Interviewer: The starting design is a 77-residue minibinder against a DUF1659 domain-containing protein from Desulfitobacteriaceae.

Target: MAVTEITLDSILSTKYQTGTTPAGGPVTRKRSLNYVKPTATSQDIYDVAAALSSLSQYPLLNVLLSKNWELIDE

Starting binder: MKKKIEELSEEQKKAFYEFFEKVKDIKKGSKIEEKVVYVFYLAGKIGVREENEEEALKNLLETLIEFYEEDVKKLLN

Folding the sequences together gives this model.
């Protein structure tokens, strides 16, 4: 009996600066792509983010990768 | 890198054509079309387990539609 990990899908998120507040801080938008293969490389993931960004007028601020696992006691 | 529609999987093609049905002001053969094909191609490398392929492509499609409507379309004026 042991706790095991089940690797779940990853999530790619991109953040863009879409504007500026009256105080001068950034207004941002986050867009997320679910169902990313857990085995996808960071380079391939970044390439998708860059391709998406090439369609946008807004500066890309961040590319975020969320990895997820389910822990189960069997 | 340029990719043609024919290089997409059948599921990617289905999502791609659905995108173009919803975003009708993109001209066939345009640079924007080429970029979108490239996005679907690259997303196929990262985004799909077989059991989740339909949902992954639907999520990508929805993301691209929002991206185009909010981000790209404003530049085309």
């Amino acid at each position: 009996m042991a706790v095991t990990e089940i690797t779940l899908d990853s999530i790619l998120s991109t953040k863009y600066q879409t504007g500026t507040t009256p105080a001068g801080g950034p207004v941002t938008r986050k867009r997320s792509l679910n169902y990313v293969k857990p085995t996808a490389t960071s380079q391939d993931i970044y390439d998708v983010a860059a391709a998406l960004s090439s369609l946008s007028q807004y500066p890309l601020l961040n590319v975020l990768l969320s990895k997820n696992w389910e822990l189960i006691d069997e | 890198m340029k990719k043609k529609i024919e290089e997409l999987s059948e599921e990617q093609k289905k999502a791609f054509y659905e995108f173009f049905e919803k975003v009708k002001d993109i001209k066939k053969g345009s640079k924007i079309e080429e970029k979108v094909v490239y996005v679907f191609y690259l997303a196929g490398k990262i985004g799909v387990r077989e059991e989740n392929e339909e949902e992954a492509l639907k999520n990508l499609l929805e993301t691209l539609i929002e991206f185009y409507e909010e981000d790209v379309k404003k530049l085309l004026n």

How does it sit?

Designer: Every structure and binding effect here is computed, not measured. The binder's second and third helices cover a hydrophobic patch formed by target Leu33, Val48, Ala51, Leu52 and Leu55. Around it, the binder makes salt bridges with target Asp9, Arg29, Arg31 and Asp44. Each candidate is compared with the reference, the best design so far.

Interviewer: In the binder's second helix, valine 36 rests against target Leu55. Is binding gained or reduced with valine 36 to glutamate?

Designer: Reduced, in the prediction. The candidate can't be placed reliably, but a charge probably suits that leucine poorly.

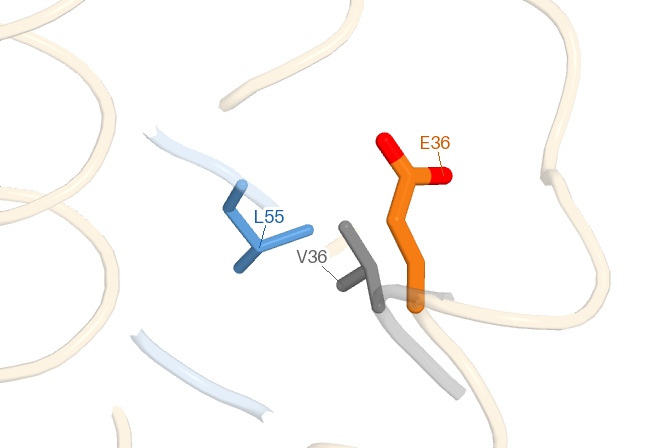
Valine 36 to glutamate beside target Leu55, with the old side chain gray, the new one orange and target residues blue. Here and below, any dashes link polar atoms that lie close in one sampled model; the text follows the consensus of the predictions, so the two can differ.

Interviewer: Alanine 43, on the same helix, only grazes target Val48. Would you keep alanine 43 to phenylalanine or drop it?

Designer: Keep it; predicted binding improves, making this the reference. The ring reaches target Leu33, as binder Thr63 now does, and likely fills space that alanine leaves empty.

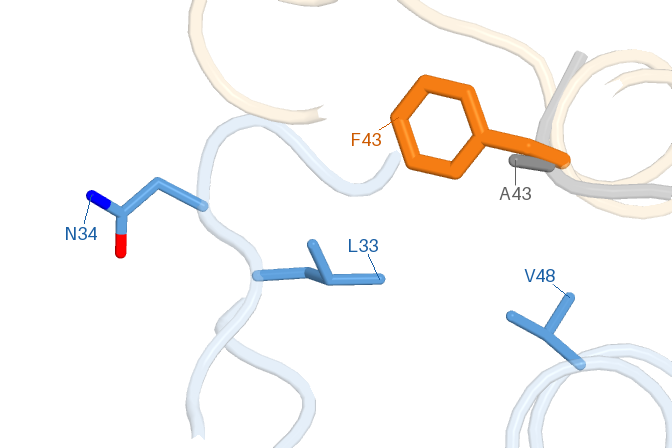
Alanine 43 to phenylalanine, with target Leu33, Asn34 and Val48.

Interviewer: In the third helix, glutamate 55 lies against target Tyr35. Should we expect improvement from glutamate 55 to leucine?

Designer: No, expect no meaningful change. Leucine touches the same tyrosine, apparently to no advantage, so glutamate stays.

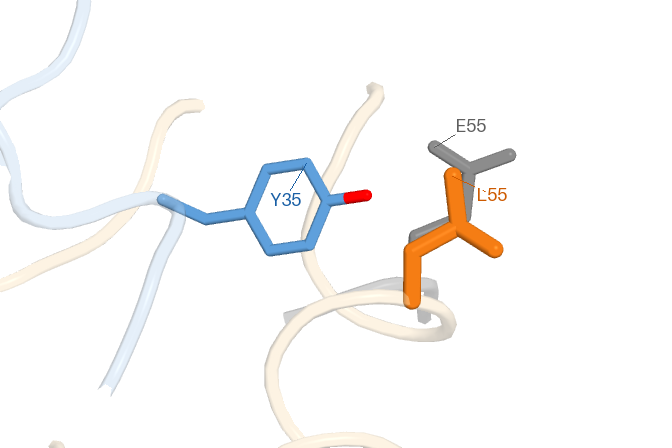
Glutamate 55 to leucine, with target Tyr35.

Interviewer: Take valine 39 to glutamate, phenylalanine 43 to leucine and glutamate 70 to aspartate together. The valine touches target Ala51 and Leu52, the ring meets target Leu33, and glutamate 70 pairs with target Arg29 and Arg31. Is binding gained or reduced?

Designer: Greatly reduced, by prediction, and no dependable arrangement emerges. Burying a charge at position 39 is a plausible cause, but the mutations come together, so none takes the blame alone.

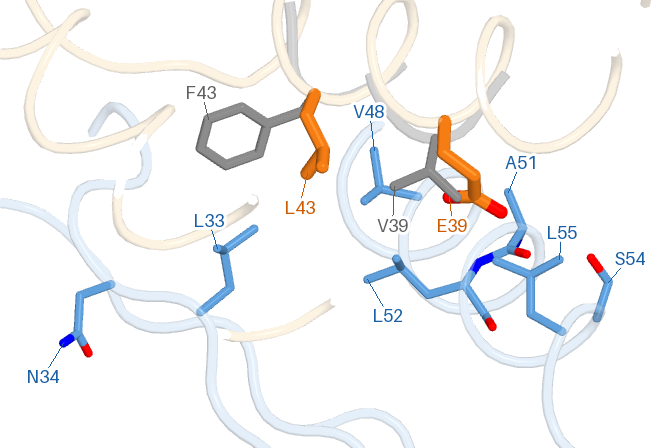
Valine 39 to glutamate and phenylalanine 43 to leucine, with target Leu33, Val48, Ala51 and Leu52.

Interviewer: Would you keep phenylalanine 43 to leucine alone, changing just the side chain on target Leu33?

Designer: Drop it; modelled binding suffers. Leucine merely brushes target Val48, and neither it nor binder Thr63 reaches target Leu33. Size seems to matter here as well as hydrophobicity.

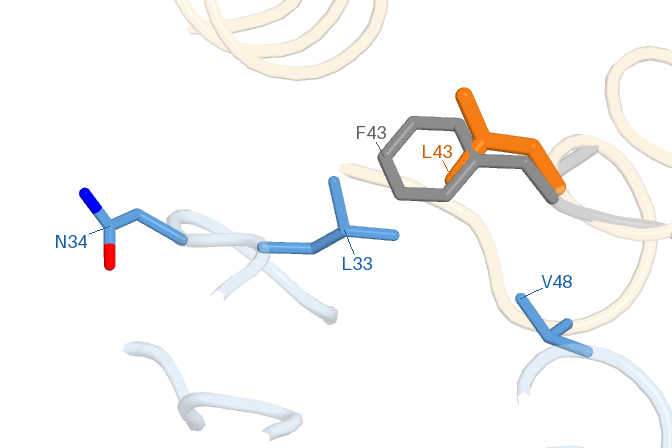
Phenylalanine 43 to leucine, with target Leu33 and Val48.

Interviewer: Back at the contact with target Leu55, should valine 36 to isoleucine improve the binder?

Designer: No, expect about the same. Isoleucine keeps that contact, and its extra carbon seems to add little. The reference stands.

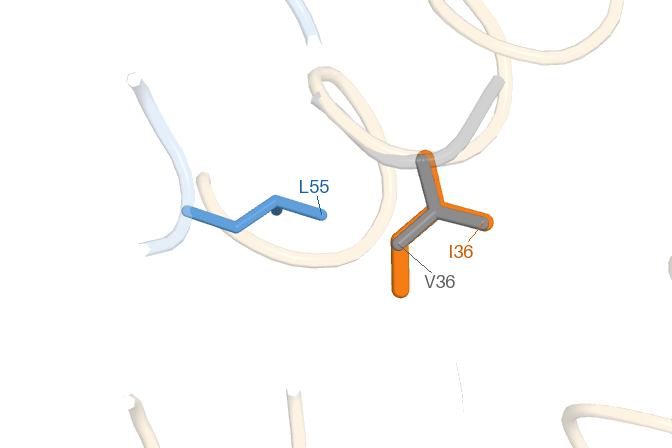
Valine 36 to isoleucine, with target Leu55.

Interviewer: In the third helix, aspartate 71 forms a salt bridge with target Arg31 and touches target Tyr58. Is binding gained or reduced with aspartate 71 to phenylalanine?

Designer: Gained, as computed, and this becomes the reference. Phenylalanine meets target Tyr16, Arg29, Ser56 and Tyr58, while its backbone hydrogen-bonds to target Gln57. The broader contact probably outweighs the lost salt bridge.

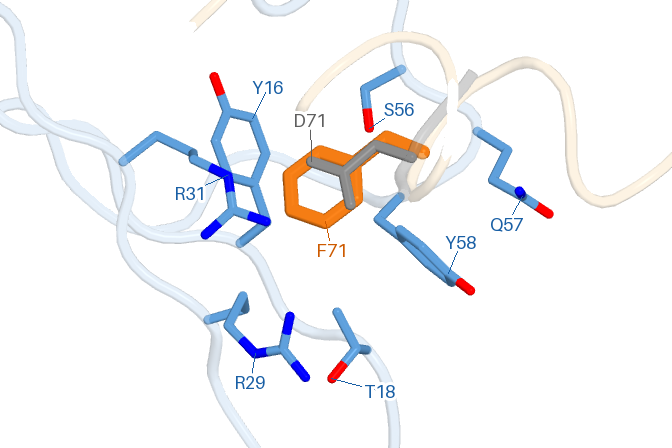
Aspartate 71 to phenylalanine, with target Tyr16, Arg29, Arg31 and Tyr58.

Interviewer: Binder alanine 56 sits against target Tyr35. Keep or drop alanine 56 to tyrosine?

Designer: Drop it; predicted binding weakens. That contact survives, but binder Leu60 and Thr63 lose target Leu33, suggesting that the bulk pushes the third helix away.

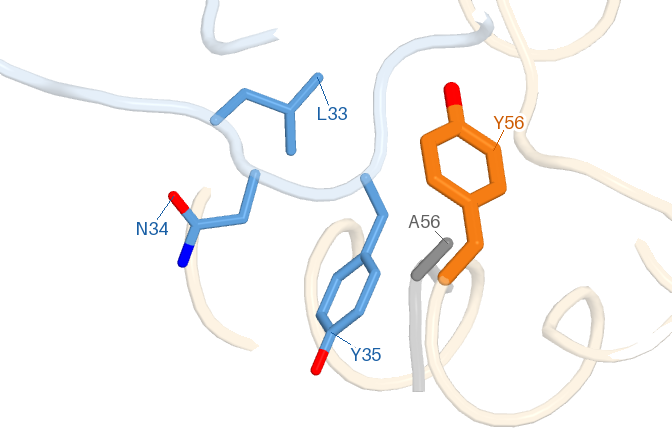
Alanine 56 to tyrosine, with target Leu33 and Tyr35.

Interviewer: A turn along, asparagine 59 hydrogen-bonds to the backbone of target Asn34 and touches target Tyr35. Should we expect improvement from asparagine 59 to valine?

Designer: No, expect a decline. Valine still touches the tyrosine, but its side chain cannot hydrogen-bond, and binder Asn52 loses target Asp9 and Tyr35. A new hydrogen bond from binder Glu55 to that tyrosine apparently doesn't compensate.

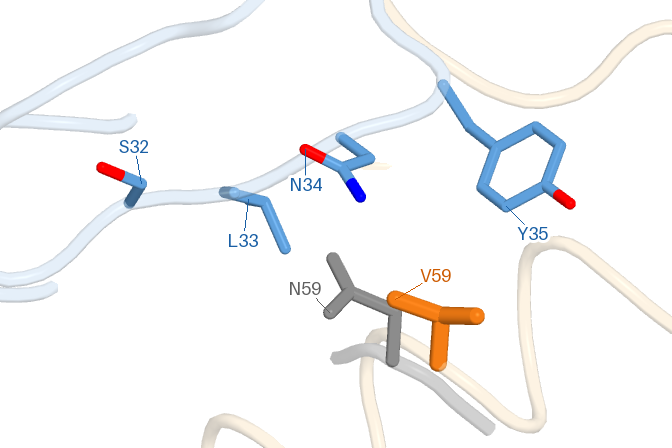
Asparagine 59 to valine, with target Asn34 and Tyr35.

Interviewer: With those same contacts in play, is binding gained or reduced with asparagine 59 to lysine?

Designer: Reduced, the prediction says. Lysine keeps target Tyr35 but misses the backbone bond, and gains elsewhere, including a salt bridge from binder Lys45 to target Asp44, don't rescue it. Both replacements suggest that asparagine's hydrogen bond matters.

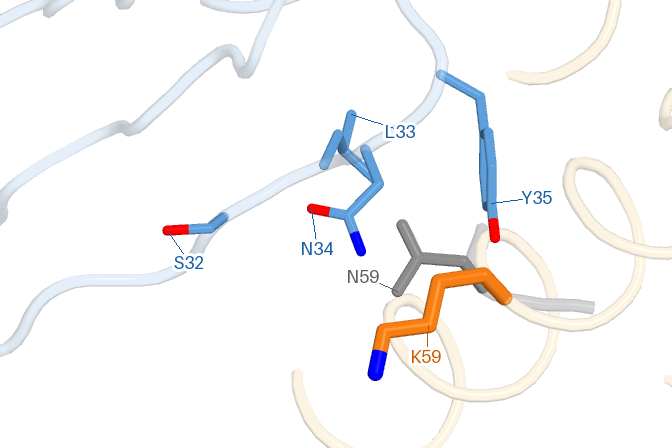
Asparagine 59 to lysine, with target Asn34 and Tyr35.

Interviewer: In the second helix, leucine 42 lies across target Asp47 and Val48. Would you keep leucine 42 to tyrosine?

Designer: Drop it; computed binding suffers. Tyrosine retains only target Val48, and binder Phe43 comes off target Leu33. The larger ring may disturb its neighbour's fit.

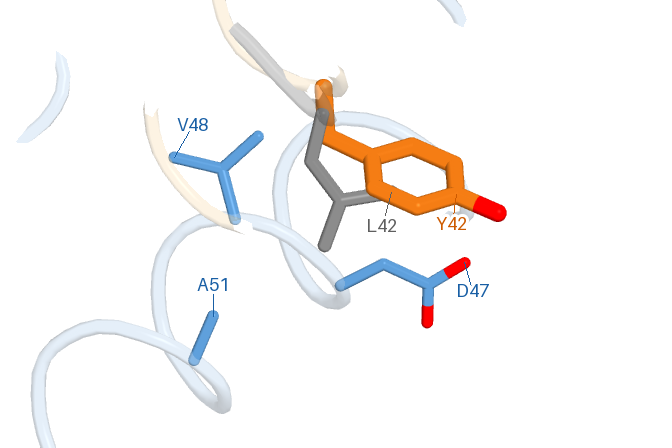
Leucine 42 to tyrosine, with target Asp47, Val48 and Ala51.

Interviewer: Binder lysine 35 runs along target Ser54 and Leu55, hydrogen-bonding to the serine's backbone. Should lysine 35 to phenylalanine improve things?

Designer: No, expect a steep decline. The ring touches target Leu55 but cannot supply the hydrogen bond. Binder Val36 also loses that leucine, and binder Phe71 loses some contacts, so lysine probably anchors this end of the interface.

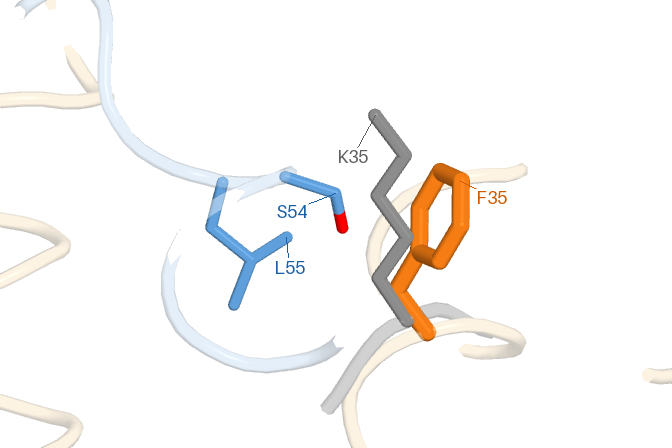
Lysine 35 to phenylalanine, with target Ser54 and Leu55.

Interviewer: In the binder's connecting loop, arginine 49 pairs with target Asp9 and hydrogen-bonds to the backbone of target Thr7. Is binding gained or reduced with arginine 49 to asparagine?

Designer: Neither; predicted binding is about unchanged, and arginine stays. Asparagine scarcely reaches target Asp9 and Lys37. Perhaps competition from water makes the lost bonds worth little.

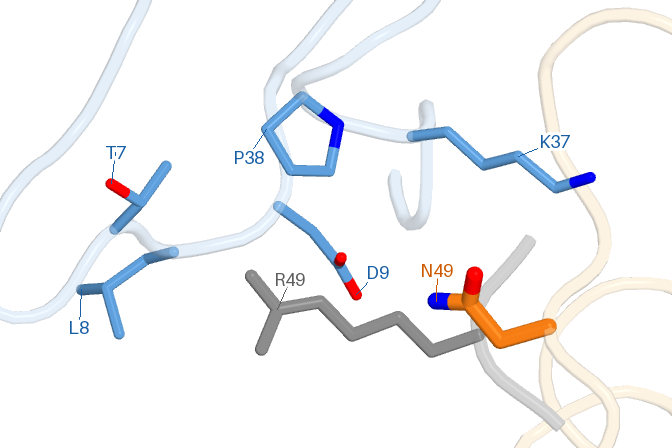
Arginine 49 to asparagine, with target Thr7, Asp9 and Lys37.

Interviewer: In the third helix, phenylalanine 67 contacts target Tyr16, Leu52, Leu55 and Ser56. Keep or drop phenylalanine 67 to isoleucine?

Designer: Either way; modelled binding hardly shifts, so the reference stands. Isoleucine trades target Tyr16 for Arg31 and still covers both leucines, which may be what counts.

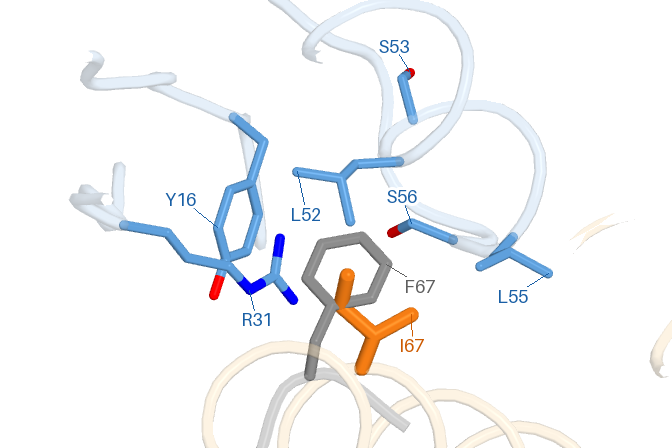
Phenylalanine 67 to isoleucine, with target Tyr16, Arg31, Leu52 and Leu55.

Interviewer: Now combine valine 36 to phenylalanine, leucine 60 to glutamine and threonine 63 to leucine. The valine touches target Leu55, and the other two touch target Leu33. Should we expect improvement?

Designer: Yes, improvement is expected, and all three enter the reference. Each keeps its partner, and binder Leu63 adds target Arg31. Binder Phe43 gains target Val48, while binder Lys45 pairs with target Asp44. Closer packing may explain it, but no single mutation can be credited.

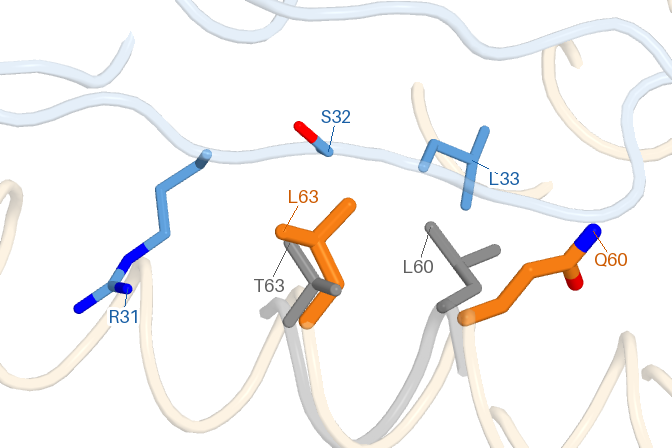
Threonine 63 to leucine and leucine 60 to glutamine, with target Arg31, Ser32 and Leu33.

Interviewer: Binder phenylalanine 71 now touches target Tyr16, Arg29, Arg31, Ser56 and Tyr58, with a backbone bond to target Gln57. Is binding gained or reduced with phenylalanine 71 to glutamine?

Designer: Gained, by prediction, so glutamine is carried forward. It preserves most of that packing and adds hydrogen bonds to target Arg31 and Ser56. This site seems to prefer an uncharged side chain longer than aspartate, especially one that can hydrogen-bond.

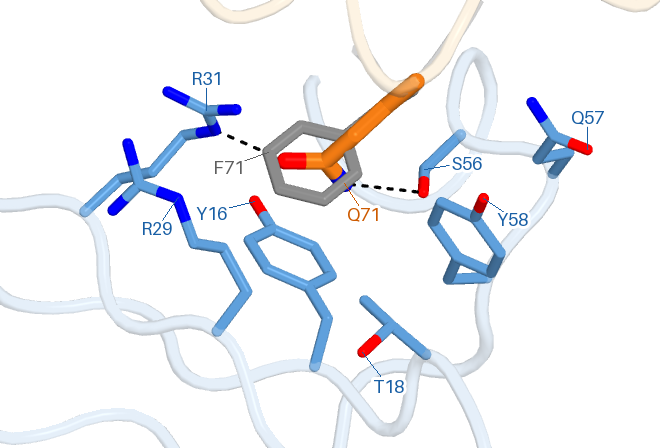
Phenylalanine 71 to glutamine, with target Tyr16, Arg31, Ser56 and Gln57.

Interviewer: Which candidate ranks best overall?

Designer: That one, with predicted binding far better than the start's. It carries valine 36 to phenylalanine, alanine 43 to phenylalanine, leucine 60 to glutamine, threonine 63 to leucine and aspartate 71 to glutamine.

Final binder: MKKKIEELSEEQKKAFYEFFEKVKDIKKGSKIEEKFVYVFYLFGKIGVREENEEEALKNQLELLIEFYEEQVKKLLN

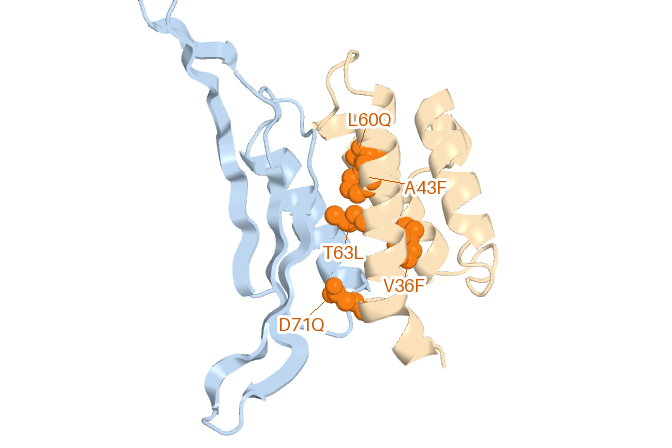
The final complex, with the target pale blue, the binder pale orange and side chains that differ from the start as orange spheres.

Interviewer: What does this target want from a binder?

Designer: The predictions favor a hydrophobic centre edged with well-placed hydrogen bonds. In the centre, that means binder Phe43 reaching target Leu33, leucine at 42, and nonpolar side chains at 36, 67 and probably 39 over target Leu52 and Leu55. Binder Phe36, Gln60 and Leu63 are supported only as a set.

At the edges, they favor binder Lys35 and Asn59 bonding to the target's backbone, and Gln71 bonding to target Arg31 and Ser56. Binder positions 49 and 55 look more forgiving. Avoid negative charge at 36 and probably 39, tyrosine's bulk at 42 or 56, a smaller side chain at 43, and replacements that give up the hydrogen bond at 59 or, especially, 35.